Scientist: A methionine, with its flexible, sulfur-bearing side chain, sits on a helix of our target, the Hpt domain protein from Marinomonas spartinae.

The target reads: MSEIDQNALSSLITMLDKNMVNEVRLVFEQDCQEKMALLEFAWEQQDLATVAEICHALKSSSGNLALLSLSKDFEMLEKAARKAQTEHFPLPNNLNAIKAHVSRALNDLNVYFEQTH

The starting binder, a nanobody, reads: QVQLAESGGGLVQPGGSLRLSCSASGGTDDIIAMGWYRQAPGKQRELVASILIGLGGYTNYADSVKGRFTISRDNVEKRVYLEMNNLKPEDTAVYYCNALSPTREYWGQGTQVTVSS

In silico complex, binder last:
């Protein structure tokens, strides 16, 4: 299943030019890889404030590329981390689902931009 | 839901300047890009300038306005501006503010810009 809304991404390309949106995509991919590594470390340390901050940033940057499902996942994770911080309980030790989702989204973006000019 | 309000149009002599403003209100958290389109009588609506609301502030311009027009934004208030310099009679049109979310587009009512001796 595609992780991108192709209509929304096409509308964005119409407004901003394909080359510009591809540059935004490349910046997102590098930033996302860096932030996912930081998220894993913060999760292992149960640094809930840092988890929430990273998820907030990734929610926003995913949304900029119309990765709606991924953006929603980061929003939910941000909220869970803030609730756990407030109520002083640990997050469950399971990042596999979000990591798989990121991998699919990055792959779908790469395919999209390699197929379209 | 999202409402767009334009201001700043008017009558100006060739070579003059105008500044258009557009404010977005309502559920604006998912807006990813904003911009300006224009439509002259008997012509199709065309993109003038656009800006990515997210990280980076990337901009795009129609060739006919490059170097004369500048789009900018106020991140705090979800407001965009179009600075129009060295105006020409060919710039005469109704200018529409536009906002893009992942699911839909929003349009303002338009503001008239008239460039005439």

Colleague: All structures and binding outcomes here are computed predictions, with nothing measured. Numbering runs sequentially along each chain, following no antibody scheme. Each mutant is compared with its parent sequence, the best design so far.

Scientist: Does the mutant with S50Y and L52N in CDR2 and P102A in CDR3 lose affinity?

Colleague: Yes, predicted affinity is lost. Neither it nor its parent has a reliable binding position, so contacts cannot say why.

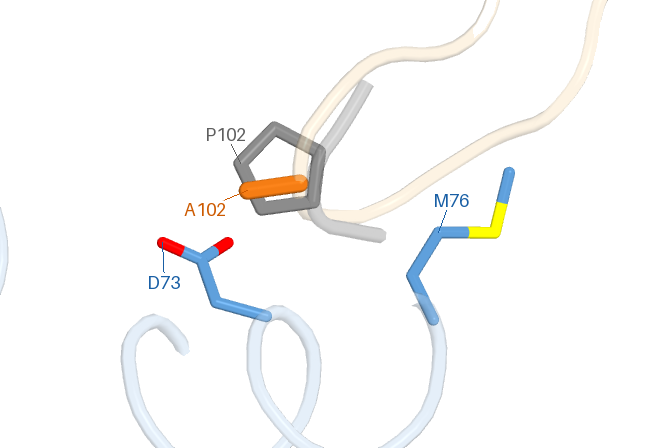
P102A near target Asp73 and Met76 (blue), old side chain gray and new orange, with the old binder laid onto the new pose. The close-ups each come from a single predicted structure, whose polar contacts are dashed; some don't hold up in repeat predictions, and the text doesn't count them.

Scientist: Are N98D and L100V in CDR3 tolerated?

Colleague: No, modelled affinity falls. The binder still has no convincing placement to interpret.

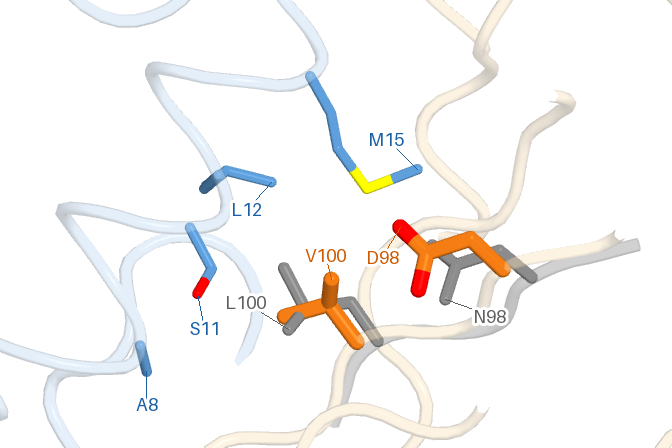
L100V and N98D with target Ala8, Ser11, Leu12 and Met15.

Scientist: Does T59D in CDR2 reduce affinity?

Colleague: No, predicted affinity rises greatly, and this becomes the parent sequence. The binder now takes a defined position, with its Asp59 grazing target Leu16 and Met20. Such faint contact hardly explains the gain.

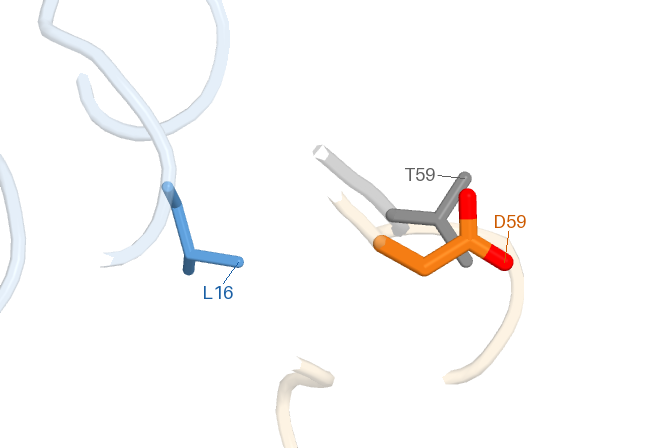
T59D beside target Leu16.

Scientist: Does the S50G, L52W, P102L mutant lose affinity?

Colleague: No, it gains greatly in the predictions, and all three carry forward. Binder Leu52 lay against target Leu16 and Val24. Tryptophan also reaches target Leu12, Met20, Val21 and Asn64, hydrogen bonding to the Asn64 backbone. Binder Gly50 gives up serine's hydrogen bond to the target Met15 backbone, while binder Leu102 extends beyond target Ala66 to Gly63 and Leu68. The broad indole plausibly suits this hydrophobic patch, though the mutations' shares are not separated.

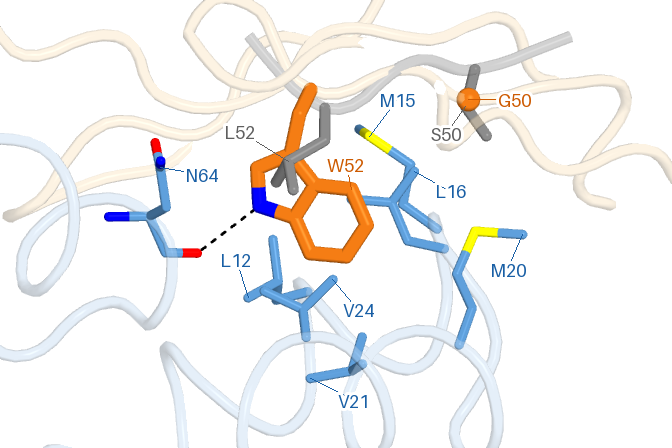
L52W and S50G with target Leu12, Met15, Leu16, Met20, Val21, Val24 and Asn64.

Scientist: Are G35N in CDR1, Y58I in CDR2 and T103S in CDR3 tolerated?

Colleague: No, expected affinity drops sharply, and the placement becomes uncertain. In the parent, Gly35 skims target Met15, Tyr58 covers target Met20 and Val24, and Thr103 meets target Leu68. Any of the changes could be responsible.

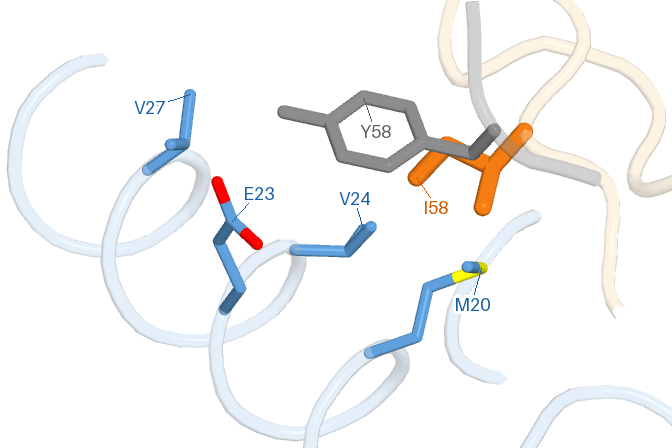
Y58I laid onto the parent's pose, with target Met20, Glu23, Val24 and Val27.

Scientist: Do G54F and L55M in CDR2, with L100R, reduce affinity?

Colleague: Yes, predicted affinity plunges, leaving no dependable pose. The parent's Gly54 brushes target Asn64, its Leu55 meets target Val24, and its Leu100 rests on target Ser11, Leu12 and Met15. Arginine's charge may suit that mostly nonpolar spot poorly.

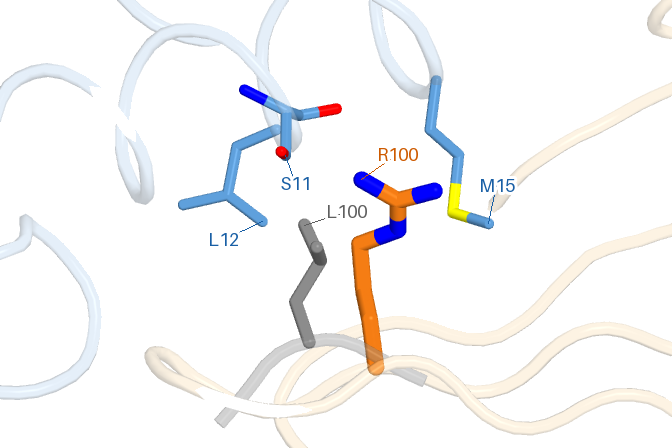
L100R with target Ser11, Leu12 and Met15.

Scientist: Does the mutant with A33V in CDR1, W52Q, and E105Q in CDR3 lose affinity?

Colleague: Yes, the computed loss is large. Binder Gln52 keeps only target Leu16 from tryptophan's patch. That probably outweighs the closer fit of binder Val33 against target Leu12, Met15 and Leu16. Either residue at binder position 105 just skims target Ser11.

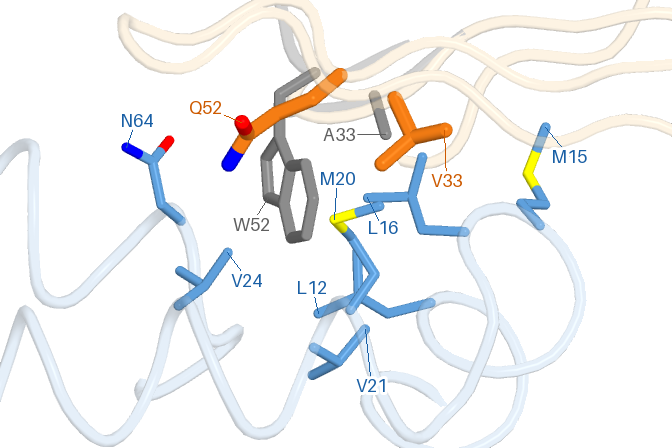
W52Q and A33V with target residues including Leu12, Met15, Leu16 and Asn64.

Scientist: Are G54S, Y58K and L102S tolerated?

Colleague: No, predicted affinity is lost. Binder Ser54 gains a hydrogen bond to target Asn64, but binder Trp52 loses its own, along with its contact with target Met20. The new lysine lets go of target Val24, and binder Ser102 only grazes the surface leucine covered.

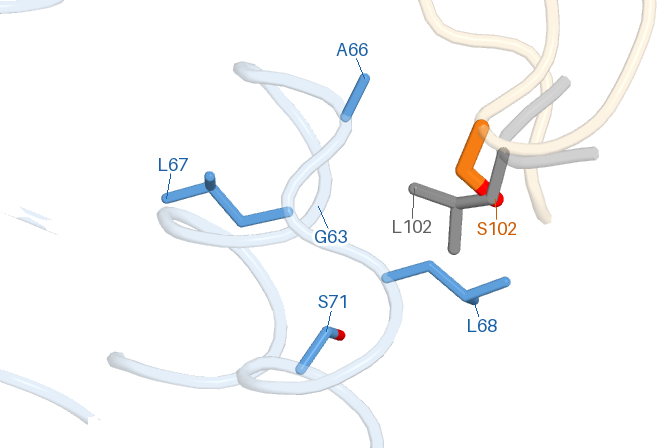
L102S with target Gly63, Ala66, Leu67, Leu68 and Ser71.

Scientist: Does N98Y reduce affinity?

Colleague: No, modelled affinity seems steady, and the parent sequence stays. Both side chains lean on target Met15, and binder Ala33 now joins them without evident benefit.

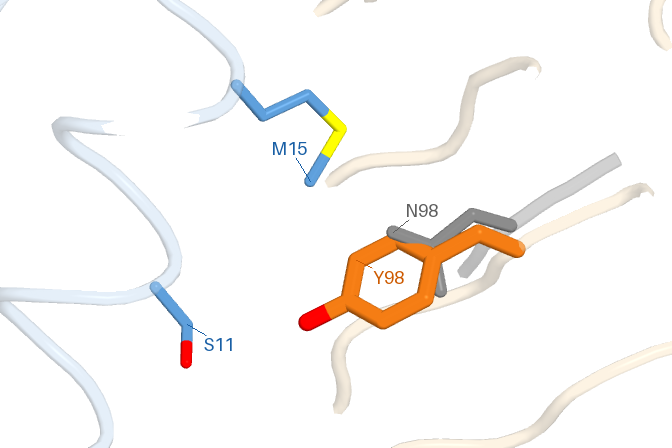
N98Y with target Ser11 and Met15.

Scientist: Does the L55A mutant lose affinity?

Colleague: Yes, a large loss is predicted. Alanine leaves target Val24 and merely brushes target Asn64, while binder Trp52 loses target Met20. Leucine's bulk may help seat the whole loop.

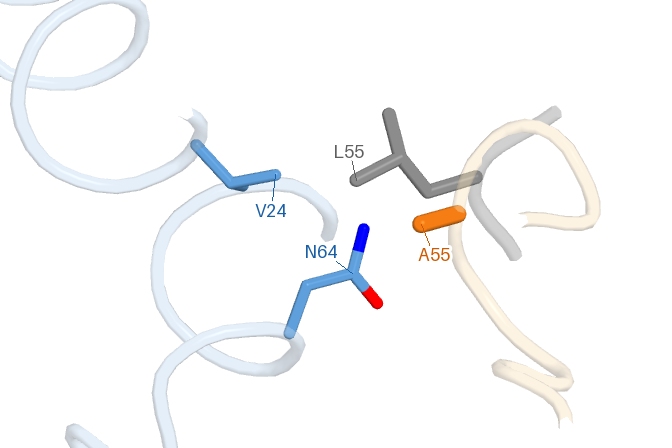
L55A with target Val24 and Asn64.

Scientist: Are I51V, L55P and D59E, all in CDR2, tolerated?

Colleague: No, computed affinity falls steeply, and no trustworthy pose remains. Binder Ile51 and Asp59 had only marginal contact, so proline is my suspect: it removes the leucine from target Val24 and constrains the backbone.

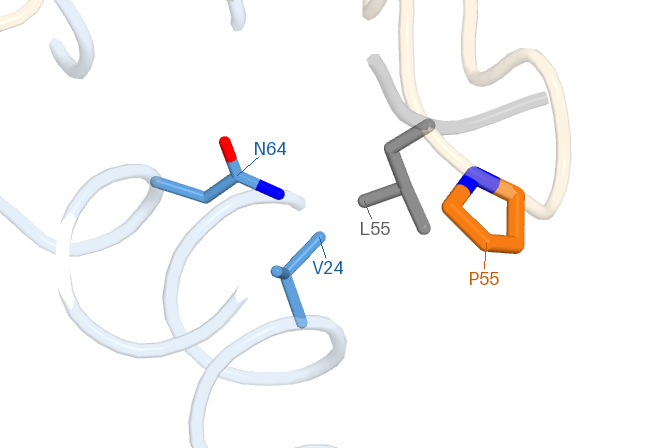
L55P with target Val24 and Asn64.

Scientist: Do W52L and L55R reduce affinity?

Colleague: Yes, predicted affinity decreases greatly. Binder Leu52 retains target Leu16, Val24 and Asn64, but misses the rest of the patch and the hydrogen bond. Binder Arg55 leaves target Val24 and barely reaches target Ser61 and Asn64. Reduced hydrophobic coverage is a likely cause.

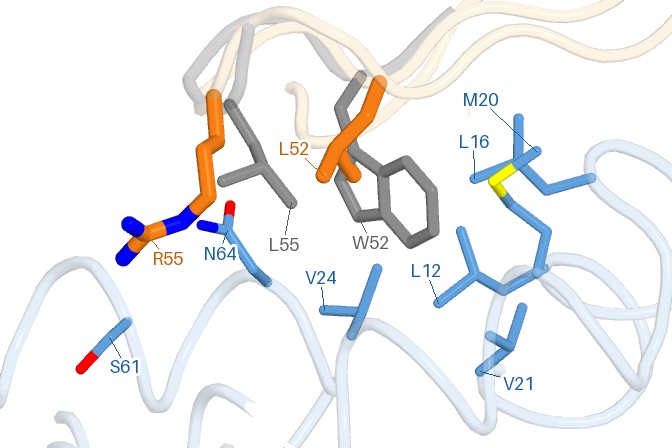
W52L and L55R with target residues including Leu16, Val24, Ser61 and Asn64.

Scientist: Does the Y58V mutant lose affinity?

Colleague: Yes, expected affinity is lower. Valine holds target Met20 but not Val24, presumably being too short to span both. Binder Trp52 also sits less snugly against target Asn64, which binder Leu55 now meets.

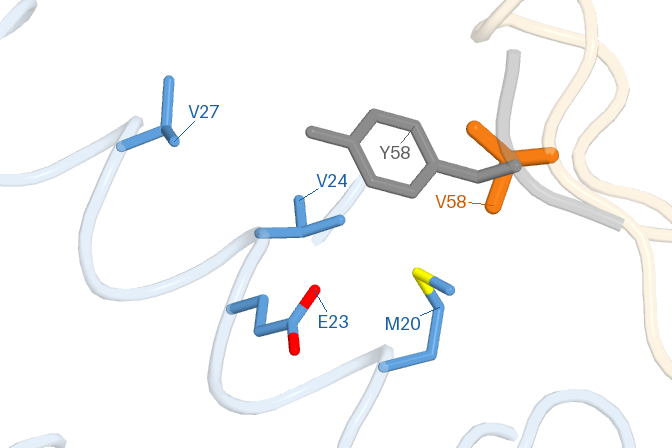
Y58V with target Met20, Glu23, Val24 and Val27.

Scientist: Are I32F in CDR1 and D59R tolerated?

Colleague: Yes, and predicted affinity even improves, making this the parent sequence. Binder Ile32 rested on target Ala66, and phenylalanine adds target Leu12, Gly63 and Asn64. Binder Arg59, like aspartate, only skims target Met20. Meanwhile, binder Leu102 and Thr103 release target Ala66 and Leu68, respectively. The ring's wider reach may explain the gain, but the charge reversal could contribute.

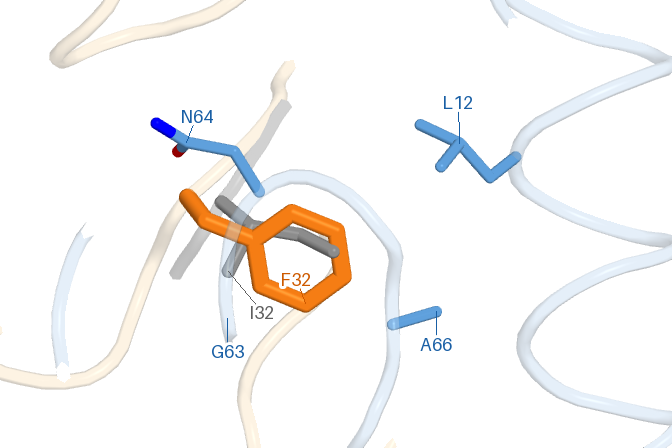
I32F with target Leu12, Gly63, Asn64 and Ala66.

Scientist: Does I51W reduce affinity?

Colleague: Yes, modelled affinity drops sharply. Like isoleucine, this tryptophan scarcely meets the target. Binder Trp52 gains target Leu65, and the binder's Gly54 backbone hydrogen bonds to target Asn64, but binder Phe32 and Tyr58 lose target Gly63 and Val24, respectively. The bulk may displace its neighbours.

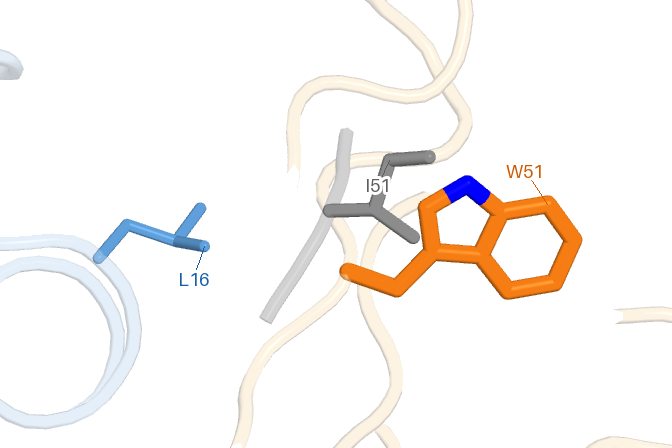
I51W beside target Leu16.

Scientist: Does the mutant with Y58F and, in CDR3, S101A lose affinity?

Colleague: Yes, a loss is predicted. Phenylalanine keeps target Met20 but loses Val24, and alanine drops serine's faint contact with target Leu68. Tyrosine's hydroxyl might help position the ring, though either mutation could be responsible.

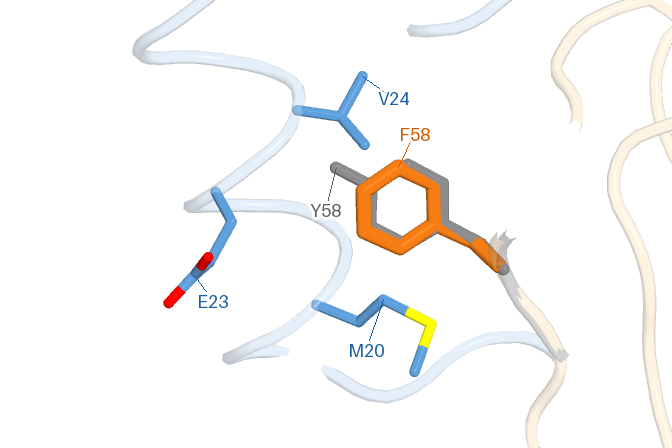
Y58F with target Met20, Glu23 and Val24.

Scientist: Are D30S in CDR1, I51L and T103R tolerated?

Colleague: No, computed affinity declines. Serine loses aspartate's glancing contact with target Lys59, leucine stays as peripheral as isoleucine, and binder position 103 remains unengaged. The cost may be indirect, since binder Tyr58 leaves target Val24 and binder Leu102 leaves target Leu68.

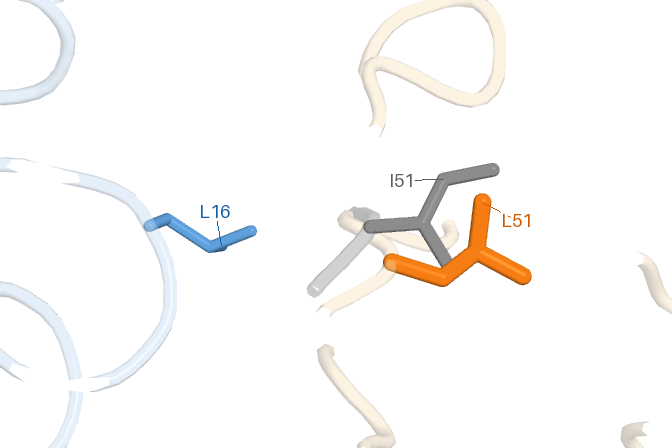
I51L beside target Leu16.

Scientist: Which design comes out best overall?

Colleague: The one carrying I32F, S50G, L52W, T59R and P102L relative to the start. Its interface is confidently modelled, and its predicted binding is far better. It reads: QVQLAESGGGLVQPGGSLRLSCSASGGTDDIFAMGWYRQAPGKQRELVAGIWIGLGGYRNYADSVKGRFTISRDNVEKRVYLEMNNLKPEDTAVYYCNALSLTREYWGQGTQVTVSS

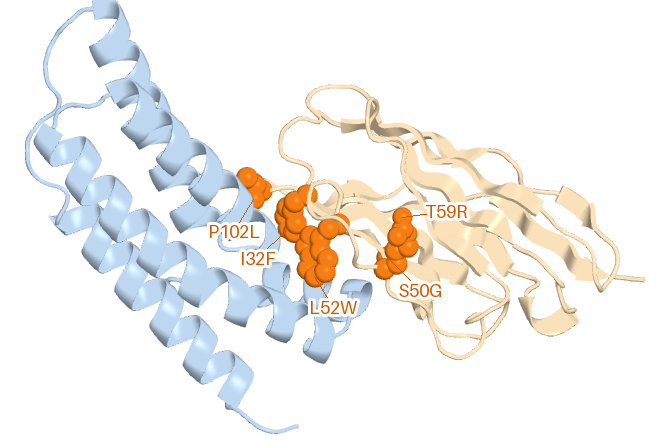
The final complex, target pale blue and binder pale orange, with side chains that differ from the start as orange spheres.

Scientist: What does this target want from a binder?

Colleague: The predictions favor broad hydrophobic coverage, centred on a tryptophan at binder position 52 that spans the nonpolar helical patch and hydrogen bonds to the target Asn64 backbone. Beside it, they favor leucine at 55 against target Val24 and tyrosine at 58 across target Met20 and Val24.

Binder Phe32 and Leu102 cover the region around target Gly63, and binder Leu100 covers target Leu12 and Met15, though their support comes from combined mutations. The binder's framework residues Tyr37, Leu47 and Asn60 line target Thr14 to Leu16, and its Glu105 hydrogen bonds to target Ser11. Binder position 98 accepts asparagine or tyrosine.

The predictions argue against shrinking binder residues 55 or 58 and against putting tryptophan at 51. Less conclusively, they also disfavor replacing Trp52 or swapping the interface leucines for polar or charged side chains.